Researcher: How does a small protein grip a surface where greasy side chains lie among arginines? Nonpolar groups favor burial, while charges need water or a polar partner. Our target is a phospholipid/glycerol acyltransferase domain-containing protein from Intrasporangiaceae.

Target sequence: MPTPRQHLRNAAGFALVWAAAGVAHRVRFRTMGSVPRTGPVIVVANHLTMTDPLAVARVAIGHRRFPHFLAMQEVFGWPGVGSLARATGQIPVARGSASAAAALDLASEHLSKGHLVALYPEGRLTTEPDLMPGPARTGAARLALRHPEAPVIPVGTWGPQQGTEHIWHRHTACLSVGPAVDLSPWAGRTDEAAAREVTAAVMAAIRDQIAVAQEMWHTR

Starting minibinder, 63 residues: EDEESEEDEEKKKELADKLIPLFFEITDYLFEKFGVGPDSDIGNAIYGAVFIVLLAIFFLLTQ

The two are predicted to dock like this:
Amino acid sequence: MPTPRQHLRNAAGFALVWAAAGVAHRVRFRTMGSVPRTGPVIVVANHLTMTDPLAVARVAIGHRRFPHFLAMQEVFGWPGVGSLARATGQIPVARGSASAAAALDLASEHLSKGHLVALYPEGRLTTEPDLMPGPARTGAARLALRHPEAPVIPVGTWGPQQGTEHIWHRHTACLSVGPAVDLSPWAGRTDEAAAREVTAAVMAAIRDQIAVAQEMWHTR
Amino acid sequence: EDEESEEDEEKKKELADKLIPLFFEITDYLFEKFGVGPDSDIGNAIYGAVFIVLLAIFFLLTQ
């Protein structure tokens, strides 16, 4: 059993890593709509870097919401981080359709408890040359259609991809929180066509917020 | 693969369930006391400081 001194060293090391990451990425955000203080919320964002969840989490916390991310399974195996992710109810996703369906069921359980769930509809880091979102999966749309009581809030991010090129510049991640996506045209639908149409609407809303985040970045 | 028992995992979850509301209670108190909002530079420092302390407590009590 680890001694109290060993526990303190491990905790101090983890805190230093998070502090260093926070210093490396300054987060600025602007809220164009509202984020409910209670009740289920679905947050959807574009994904530019491996540290994006830290920036999105900071935004959620700034609205007094604790986020539950759909995160790749590998994160849950990292020392310390994995234990924290499990303890705080983060949702693991492995590659493959069966794992994706299980992850959505866990996300649905969180929403039923009034939690905020955050995910990246692209399902991976953006690889397009202009860094605009690529093809998206329908998981976020299916979750949203299953939970009409949960507003779908788009978040656009810009700037964190610059962190490795300019060591002496402030590495600013700019985030824009948009108004909830209007899903009333799809009320009561759960079919594949609805899932694809909602996915397109969600991605358009994310792109709108990326444009705001880009403006924030250029005027930072 | 996981060397932790089910009991240890449940205790960690119970601790996190207590620390998360505490984080918001402490930060809300400090924001009111210092007259600052969560979107300010001082607000960011408060979030960071309280997060680091509670994170250290989490790992101290669970490792």
């Amino acid at each position: 059993m680890p001694t109290p001194r060993q526990h303190l060293r491990n905790a101090a090391g983890f805190a230093l890593v998070w502090a260093a990451a926070g210093v490396a990425h300054r987060v600025r955000f602007r809220t164009m709509g509202s984020v409910p203080r209670t009740g289920p919320v679905i947050v959807v964002a574009n994904h530019l870097t491996m540290t994006d969840p830290l920036a999105v989490a900071r935004v959620a916390i700034g609205h007094r919401r604790f986020p539950h991310f759909l995160a790749m399974q590998e994160v849950f195996g990292w020392p310390g981080v994995g234990s924290l992710a499990r303890a705080t109810g983060q949702i693991p996703v492995a590659r493959g359709s069966a794992s994706a369906a299980a992850a959505l069921d866990l996300a649905s359980e969180h929403l039923s408890k009034g939690h905020l769930v955050a995910l990246y509809p692209e399902g991976r880091l953006t690889t397009e040359p202009d860094l605009m979102p690529g093809p998206a999966r329908t998981g976020a749309a299916r979750l949203a259609l299953r939970h009409p009581e949960a507003p779908v809030i788009p978040v656009g991010t810009w700037g964190p991809q610059q962190g490795t090129e300019h060591i002496w510049h402030r590495h600013t991640a700019c985030l824009s929180v948009g108004p909830a996506v209007d899903l009333s045209p799809w009320a009561g639908r759960t079919d594949e066509a609805a899932a694809r149409e909602v996915t397109a609407a969600v991605m358009a809303a994310i792109r709108d917020q990326i444009a705001v985040a880009q403006e924030m970045w250029h005027t930072r | 693969e996981d060397e932790e028992s089910e009991e240890d995992e449940e205790k960690k979850k119970e601790l996190a369930d207590k620390l998360i509301p505490l984080f918001f209670e402490i930060t809300d108190y400090l924001f009111e006391k210092f007259g600052v909002g969560p979107d300010s530079d001082i607000g960011n420092a408060i979030y960071g400081a309280v997060f680091i302390v509670l994170l250290a407590i989490f790992f101290l009590l669970t490792q």

Modeller: Every structure and binding effect here is computed, so however plausible, none is a measurement. Each candidate alters the binder and is compared with the baseline, the best design so far.

Researcher: Binder Glu9 forms a salt bridge with target Arg86, and binder Phe58 rests on target Leu84 and Ala87. What do Glu9Asp and Phe58Met do?

Modeller: The candidate scores below the baseline, with no reliable pose. A shorter acid may struggle to reach Arg86, or methionine may cover less than the ring.

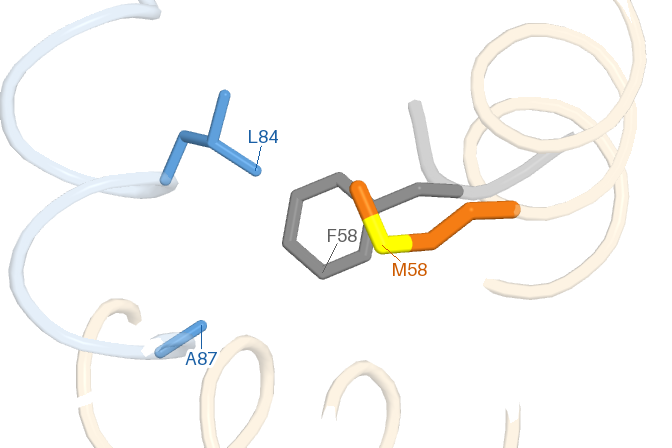
Phe58Met on the earlier pose near target Leu84 and Ala87, with the old side chain gray, the new orange and target residues blue. Here and below, any dashes link polar atoms that lie close in one sampled model; the discussion ignores those that don't recur across predictions.

Researcher: And Ile20Val with Leu60Ser? Ile20 packs against target Phe66, while Leu60 grazes target His7.

Modeller: This scores below the baseline, and its placement is uncertain. Both changes remove nonpolar surface, which could loosen the packing.

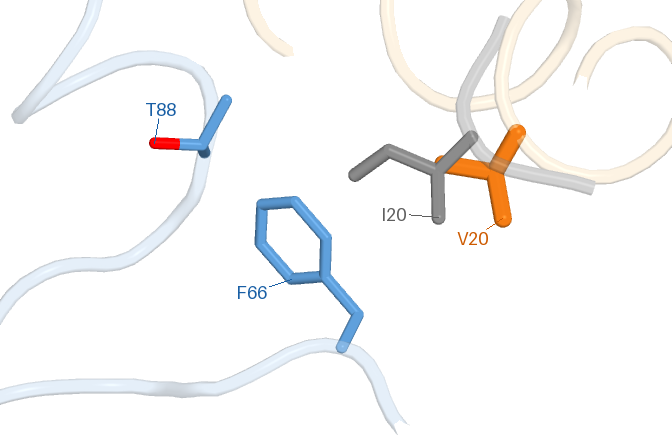
Ile20Val on the earlier pose, near target Phe66 and Thr88.

Researcher: What about Phe58Leu and Phe59Met? The first ring covers target Leu84 and Ala87, the second target Phe14 and Gly80.

Modeller: Together they score below the baseline, without a dependable pose. Both replacements are greasy, so shape or size may be what is missing.

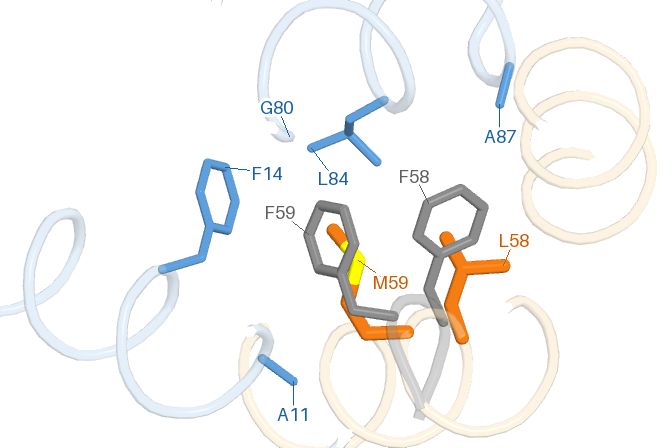
Phe58Leu and Phe59Met on the earlier pose, near target Phe14, Gly80, Leu84 and Ala87.

Researcher: Suppose a ring moves along the second helix, through Phe51Leu and Leu55Phe. Phe51 has no steady partner, and Leu55 touches target Phe14 and Leu84.

Modeller: That scores about level with the baseline, which stays. Phe55 meets target Ala15 and Leu84, but binder Phe59 loses Phe14 and binder Gln63 loses target Asn10. Gains and losses may cancel.

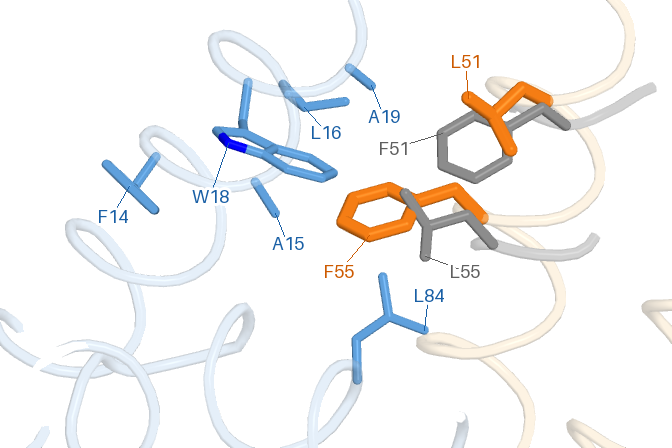
Leu55Phe and Phe51Leu near target Phe14, Ala15 and Leu84.

Researcher: How do Glu3Ile and Gln63Thr fare? Glu3 makes no lasting contact, while Gln63 touches target His7 and hydrogen-bonds to Asn10.

Modeller: They score above the baseline, and both carry forward. Neither new residue holds the target steadily, although binder Ala16 gains target Thr88. The contacts offer little explanation.

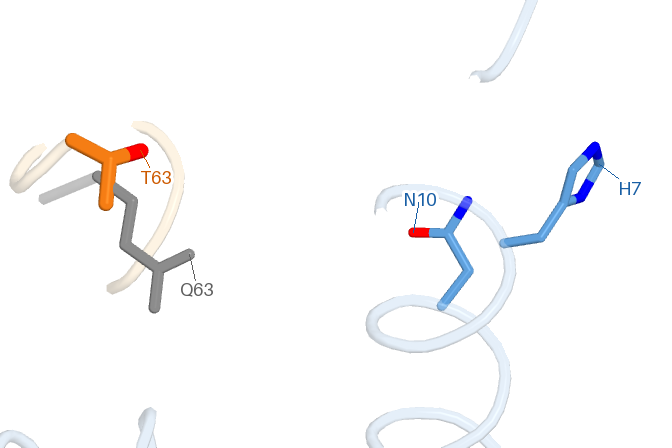
Gln63Thr near target His7 and Asn10.

Researcher: Ile20 now lies against target Phe66 and Thr88, and Phe31 has no regular partner. What of Ile20Met with Phe31Asn?

Modeller: The pair scores far below the baseline and yields no trustworthy pose. Isoleucine's branched shape may matter, or asparagine may destabilize the first helix.

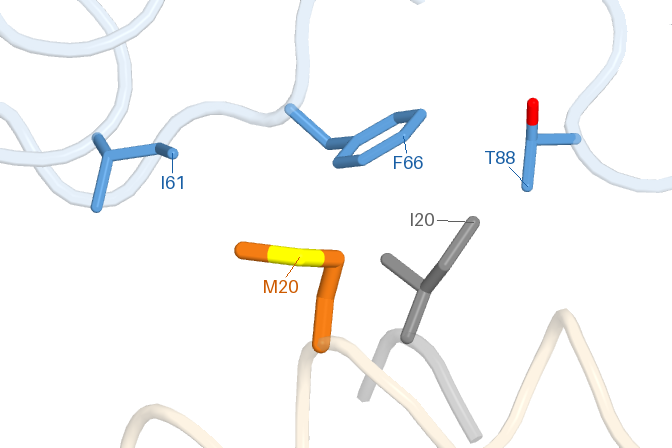
Ile20Met near target Ile61, Phe66 and Thr88.

Researcher: And Lys13Gln with Phe58Tyr? Lys13 brushes target Ala87, and Phe58 sits on Leu84 and Ala87.

Modeller: They score below the baseline. Gln13 still brushes Ala87. Tyr58 keeps the packing and hydrogen-bonds to target Ser83, including its backbone, but binder Lys12 loses its bond to that serine. The hydroxyl may merely displace an existing partner.

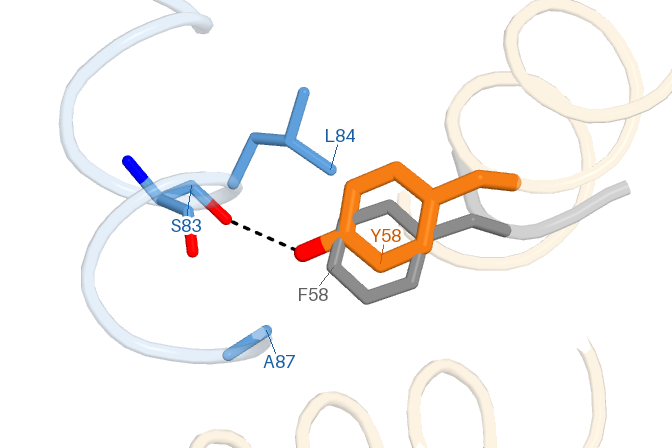
Phe58Tyr near target Ser83, Leu84 and Ala87.

Researcher: Consider Ala16Gln and Phe24Tyr. Ala16 touches target Ala87 and Thr88, while Phe24 nestles among target Ile61, Arg64, Arg65 and Phe66.

Modeller: This candidate scores far below the baseline, with no credible pose. Both add polar bulk where the fit is probably close.

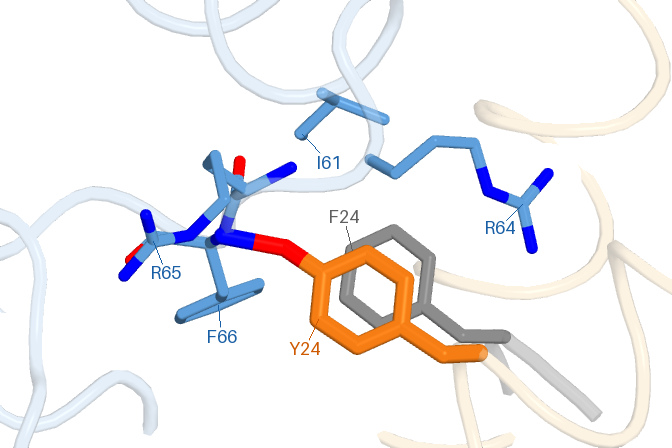
Phe24Tyr near target Ile61, Arg64, Arg65 and Phe66.

Researcher: What happens with Glu4Asp and Phe58Val? Glu4 currently has no stable contact, and Phe58 covers target Leu84 and Ala87.

Modeller: They score far below the baseline, leaving the pose unresolved. Valine is small and a poor helix former, making it the likelier culprit.

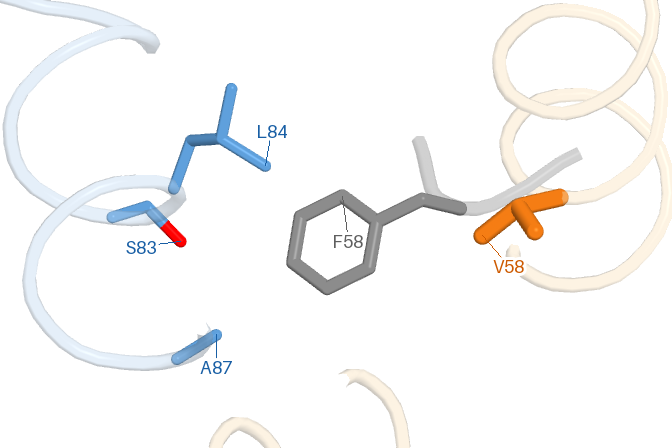
Phe58Val on the earlier pose, near target Ser83, Leu84 and Ala87.

Researcher: And a larger ring on that patch, Phe58Trp, with Asn44Leu? Asn44 hydrogen-bonds to target Arg58.

Modeller: Here too the candidate scores far below the baseline, without a convincing placement. Leucine cannot supply that side-chain bond, and tryptophan may be too bulky.

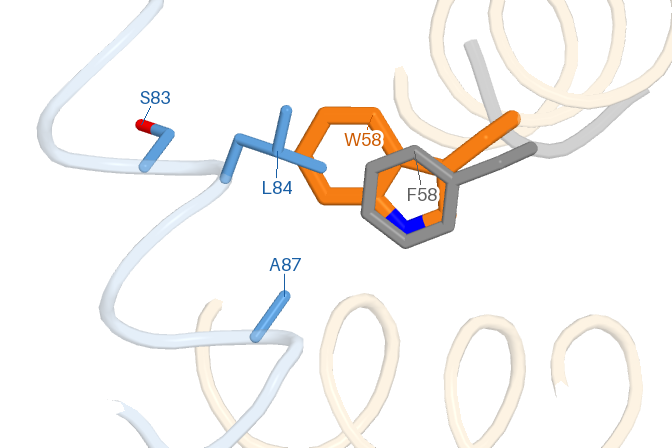
Phe58Trp near target Ser83, Leu84 and Ala87.

Researcher: How about Phe24Leu with Phe59Asn? Phe24 sits between target Ile61 and Phe66, alongside Arg64 and Arg65, and Phe59 touches target Gly80.

Modeller: That combination scores far below the baseline, and no clear pose emerges. Removing both rings plausibly weakens packing from both helices.

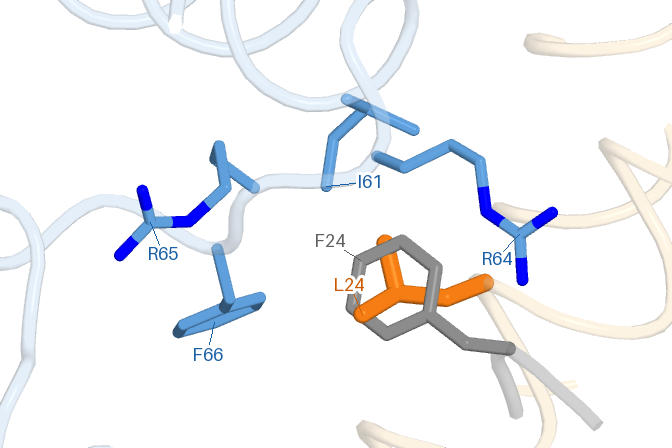
Phe24Leu near target Ile61, Arg64, Arg65 and Phe66.

Researcher: Lys12 hydrogen-bonds to target Ser83, and Ile52 has no consistent partner. What do Lys12Tyr and Ile52Pro give?

Modeller: A candidate that scores far below the baseline, its position in doubt. Proline lacks the amide hydrogen a helix needs and may kink it, while tyrosine may forfeit the serine bond.

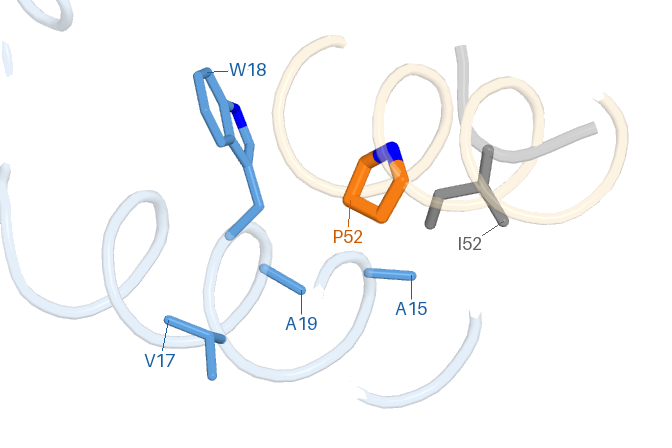
Ile52Pro near target Ala15, Val17, Trp18 and Ala19.

Researcher: And Phe23Tyr with Asn44Glu? Phe23 leans on target Ile61, and Asn44 bonds to target Arg58.

Modeller: These score below the baseline, even though binder Asp41 gains salt bridges to target Arg26 and Arg28. Tyr23 retains Ile61, but Glu44 only lies against Arg58. The lost hydrogen bond may be the cost, since opposite charges need suitable geometry to pair.

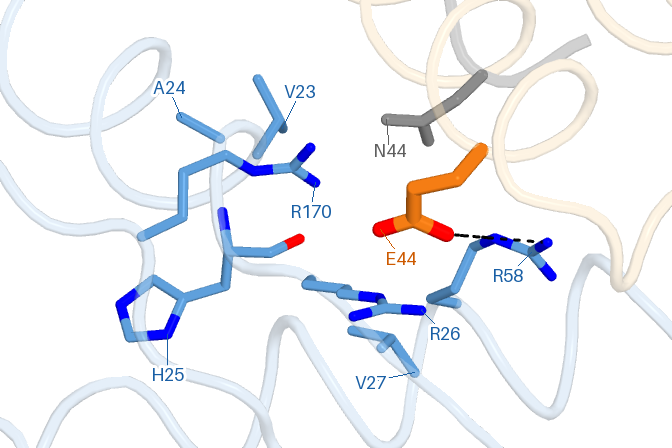
Asn44Glu near target Arg26, Val27 and Arg58.

Researcher: What about Phe31Met and Tyr47Ile? Phe31 lacks a steady contact, while Tyr47 packs against target Arg58 and Ile61 and bonds to the Ile61 backbone.

Modeller: The result scores above the baseline and replaces it. Ile47 keeps only the Ile61 packing, Met31 grazes target Arg64, and binder Thr27 gains a hydrogen bond to that arginine. Losing the rings may let the helices settle differently.

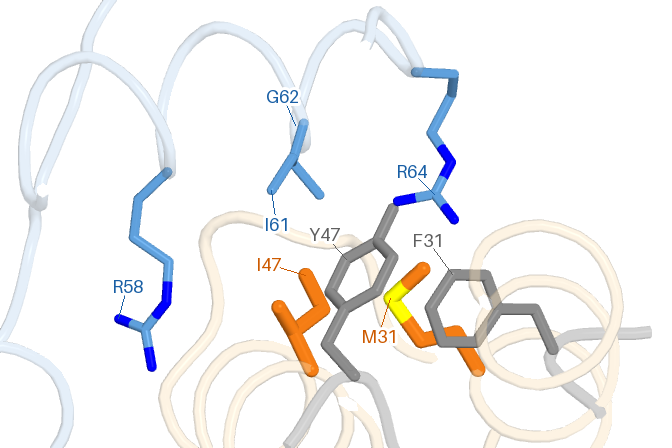
Tyr47Ile and Phe31Met near target Arg58, Ile61 and Arg64.

Researcher: Ala16 touches target Ala87, and Ile52 just reaches target Val23. What follows from Ala16Phe and Ile52Phe?

Modeller: The candidate scores below the baseline, and the binder shifts. Phe16 meets target Phe66 and Thr88, and Phe52 meets target Leu8, Ala11, Ala12 and Ala15. Other contacts form, but binder Glu9 loses Arg86 and Lys12 loses Ser83. The added bulk probably pushes those polar pairs apart.

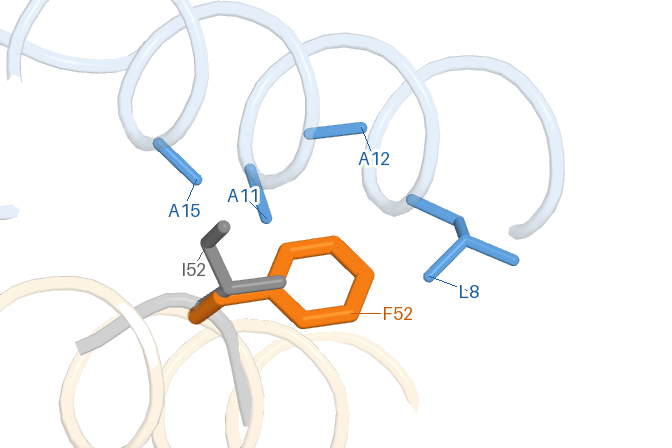
Ile52Phe near target Leu8, Ala11, Ala12 and Ala15, with the old binder laid onto the new pose.

Researcher: And Ile42Ala with Asn44Gln? Ile42 has no persistent contact, and Asn44 now bonds to the backbone of target Val27.

Modeller: They score above the baseline, so both stay. Ala42 remains unengaged, while Gln44 packs against Val27 and hydrogen-bonds to target Arg58. Its extra length may allow both. Binder Thr63 also gains target Leu8, and Ile20 loses Thr88.

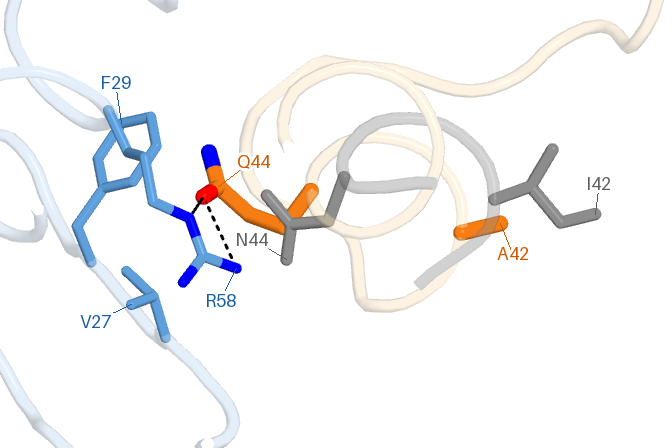
Asn44Gln and Ile42Ala near target Val27, Phe29 and Arg58.

Researcher: What do Asp28Ser and Gln44Ala do? Asp28 forms a salt bridge with target Arg64, and Gln44 spans target Val27 and Arg58.

Modeller: This pairing scores below the baseline. Ser28 offers Arg64 only a hydrogen bond, and Ala44 scarcely reaches Arg58. Weaker pairing with either arginine could be responsible.

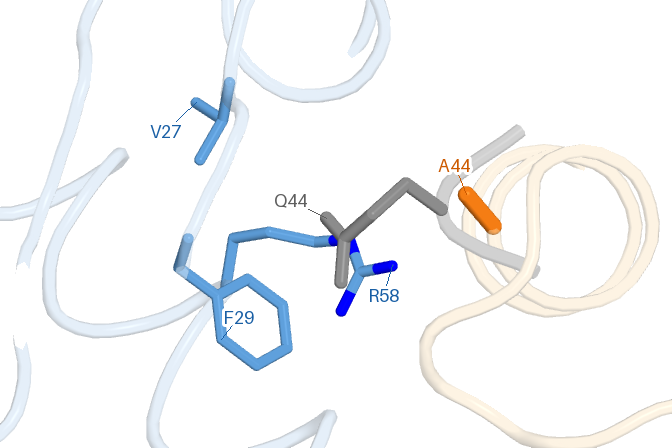
Gln44Ala near target Val27, Phe29 and Arg58.

Researcher: How about Asp41Tyr and Gly48Ala? Asp41 lies against target Arg26 in a salt bridge, and Gly48 skims target Val23.

Modeller: The candidate scores above the baseline, and both changes are kept. Tyr41 spreads over target Arg26, Val27, Arg28 and Thr172, while Ala48 packs against Val23. Binder Asp39 gains a backbone-to-backbone hydrogen bond with target Phe29. Broader packing may outweigh the lost salt bridge, and alanine may steady the helix.

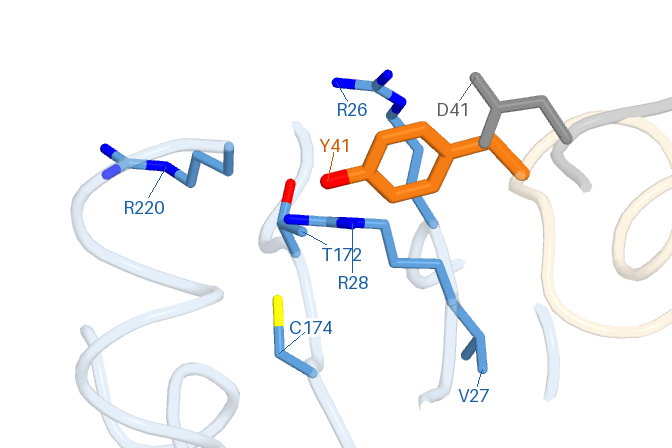
Asp41Tyr near target Arg26, Val27, Arg28 and Thr172.

Researcher: Which design is best overall?

Modeller: That one, combining Glu3Ile, Phe31Met, Asp41Tyr, Ile42Ala, Asn44Gln, Tyr47Ile, Gly48Ala and Gln63Thr. It scores far above the start, with a confidently predicted interface.

Final sequence: EDIESEEDEEKKKELADKLIPLFFEITDYLMEKFGVGPDSYAGQAIIAAVFIVLLAIFFLLTT

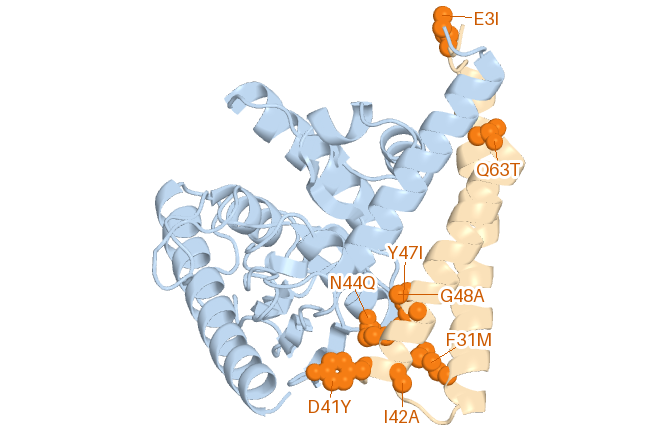
The final complex, with the target pale blue, the binder pale orange and side chains differing from the start as orange spheres.

Researcher: So what does this target want from a binder?

Modeller: Changes came in pairs, so individual preferences are inferences. The predictions favor a fitted nonpolar core: binder Phe24 and Ile20 at target Phe66, Phe23 and Ile47 at target Ile61, and Leu55 and Phe58 at target Leu84. They also favor binder Phe59 by target Gly80, small alanines at binder positions 16 and 48, and Tyr41 across the target's strands.

Around that core, they favor binder Glu4 and Glu9 at target Arg86, Asp28 at target Arg64, Lys12 at target Ser83, and the long, neutral Gln44 at target Arg58. They disfavor replacing Phe24, Phe58 or Ile20, enlarging Ala16, putting proline inside a helix, and adding contacts that displace established polar pairs.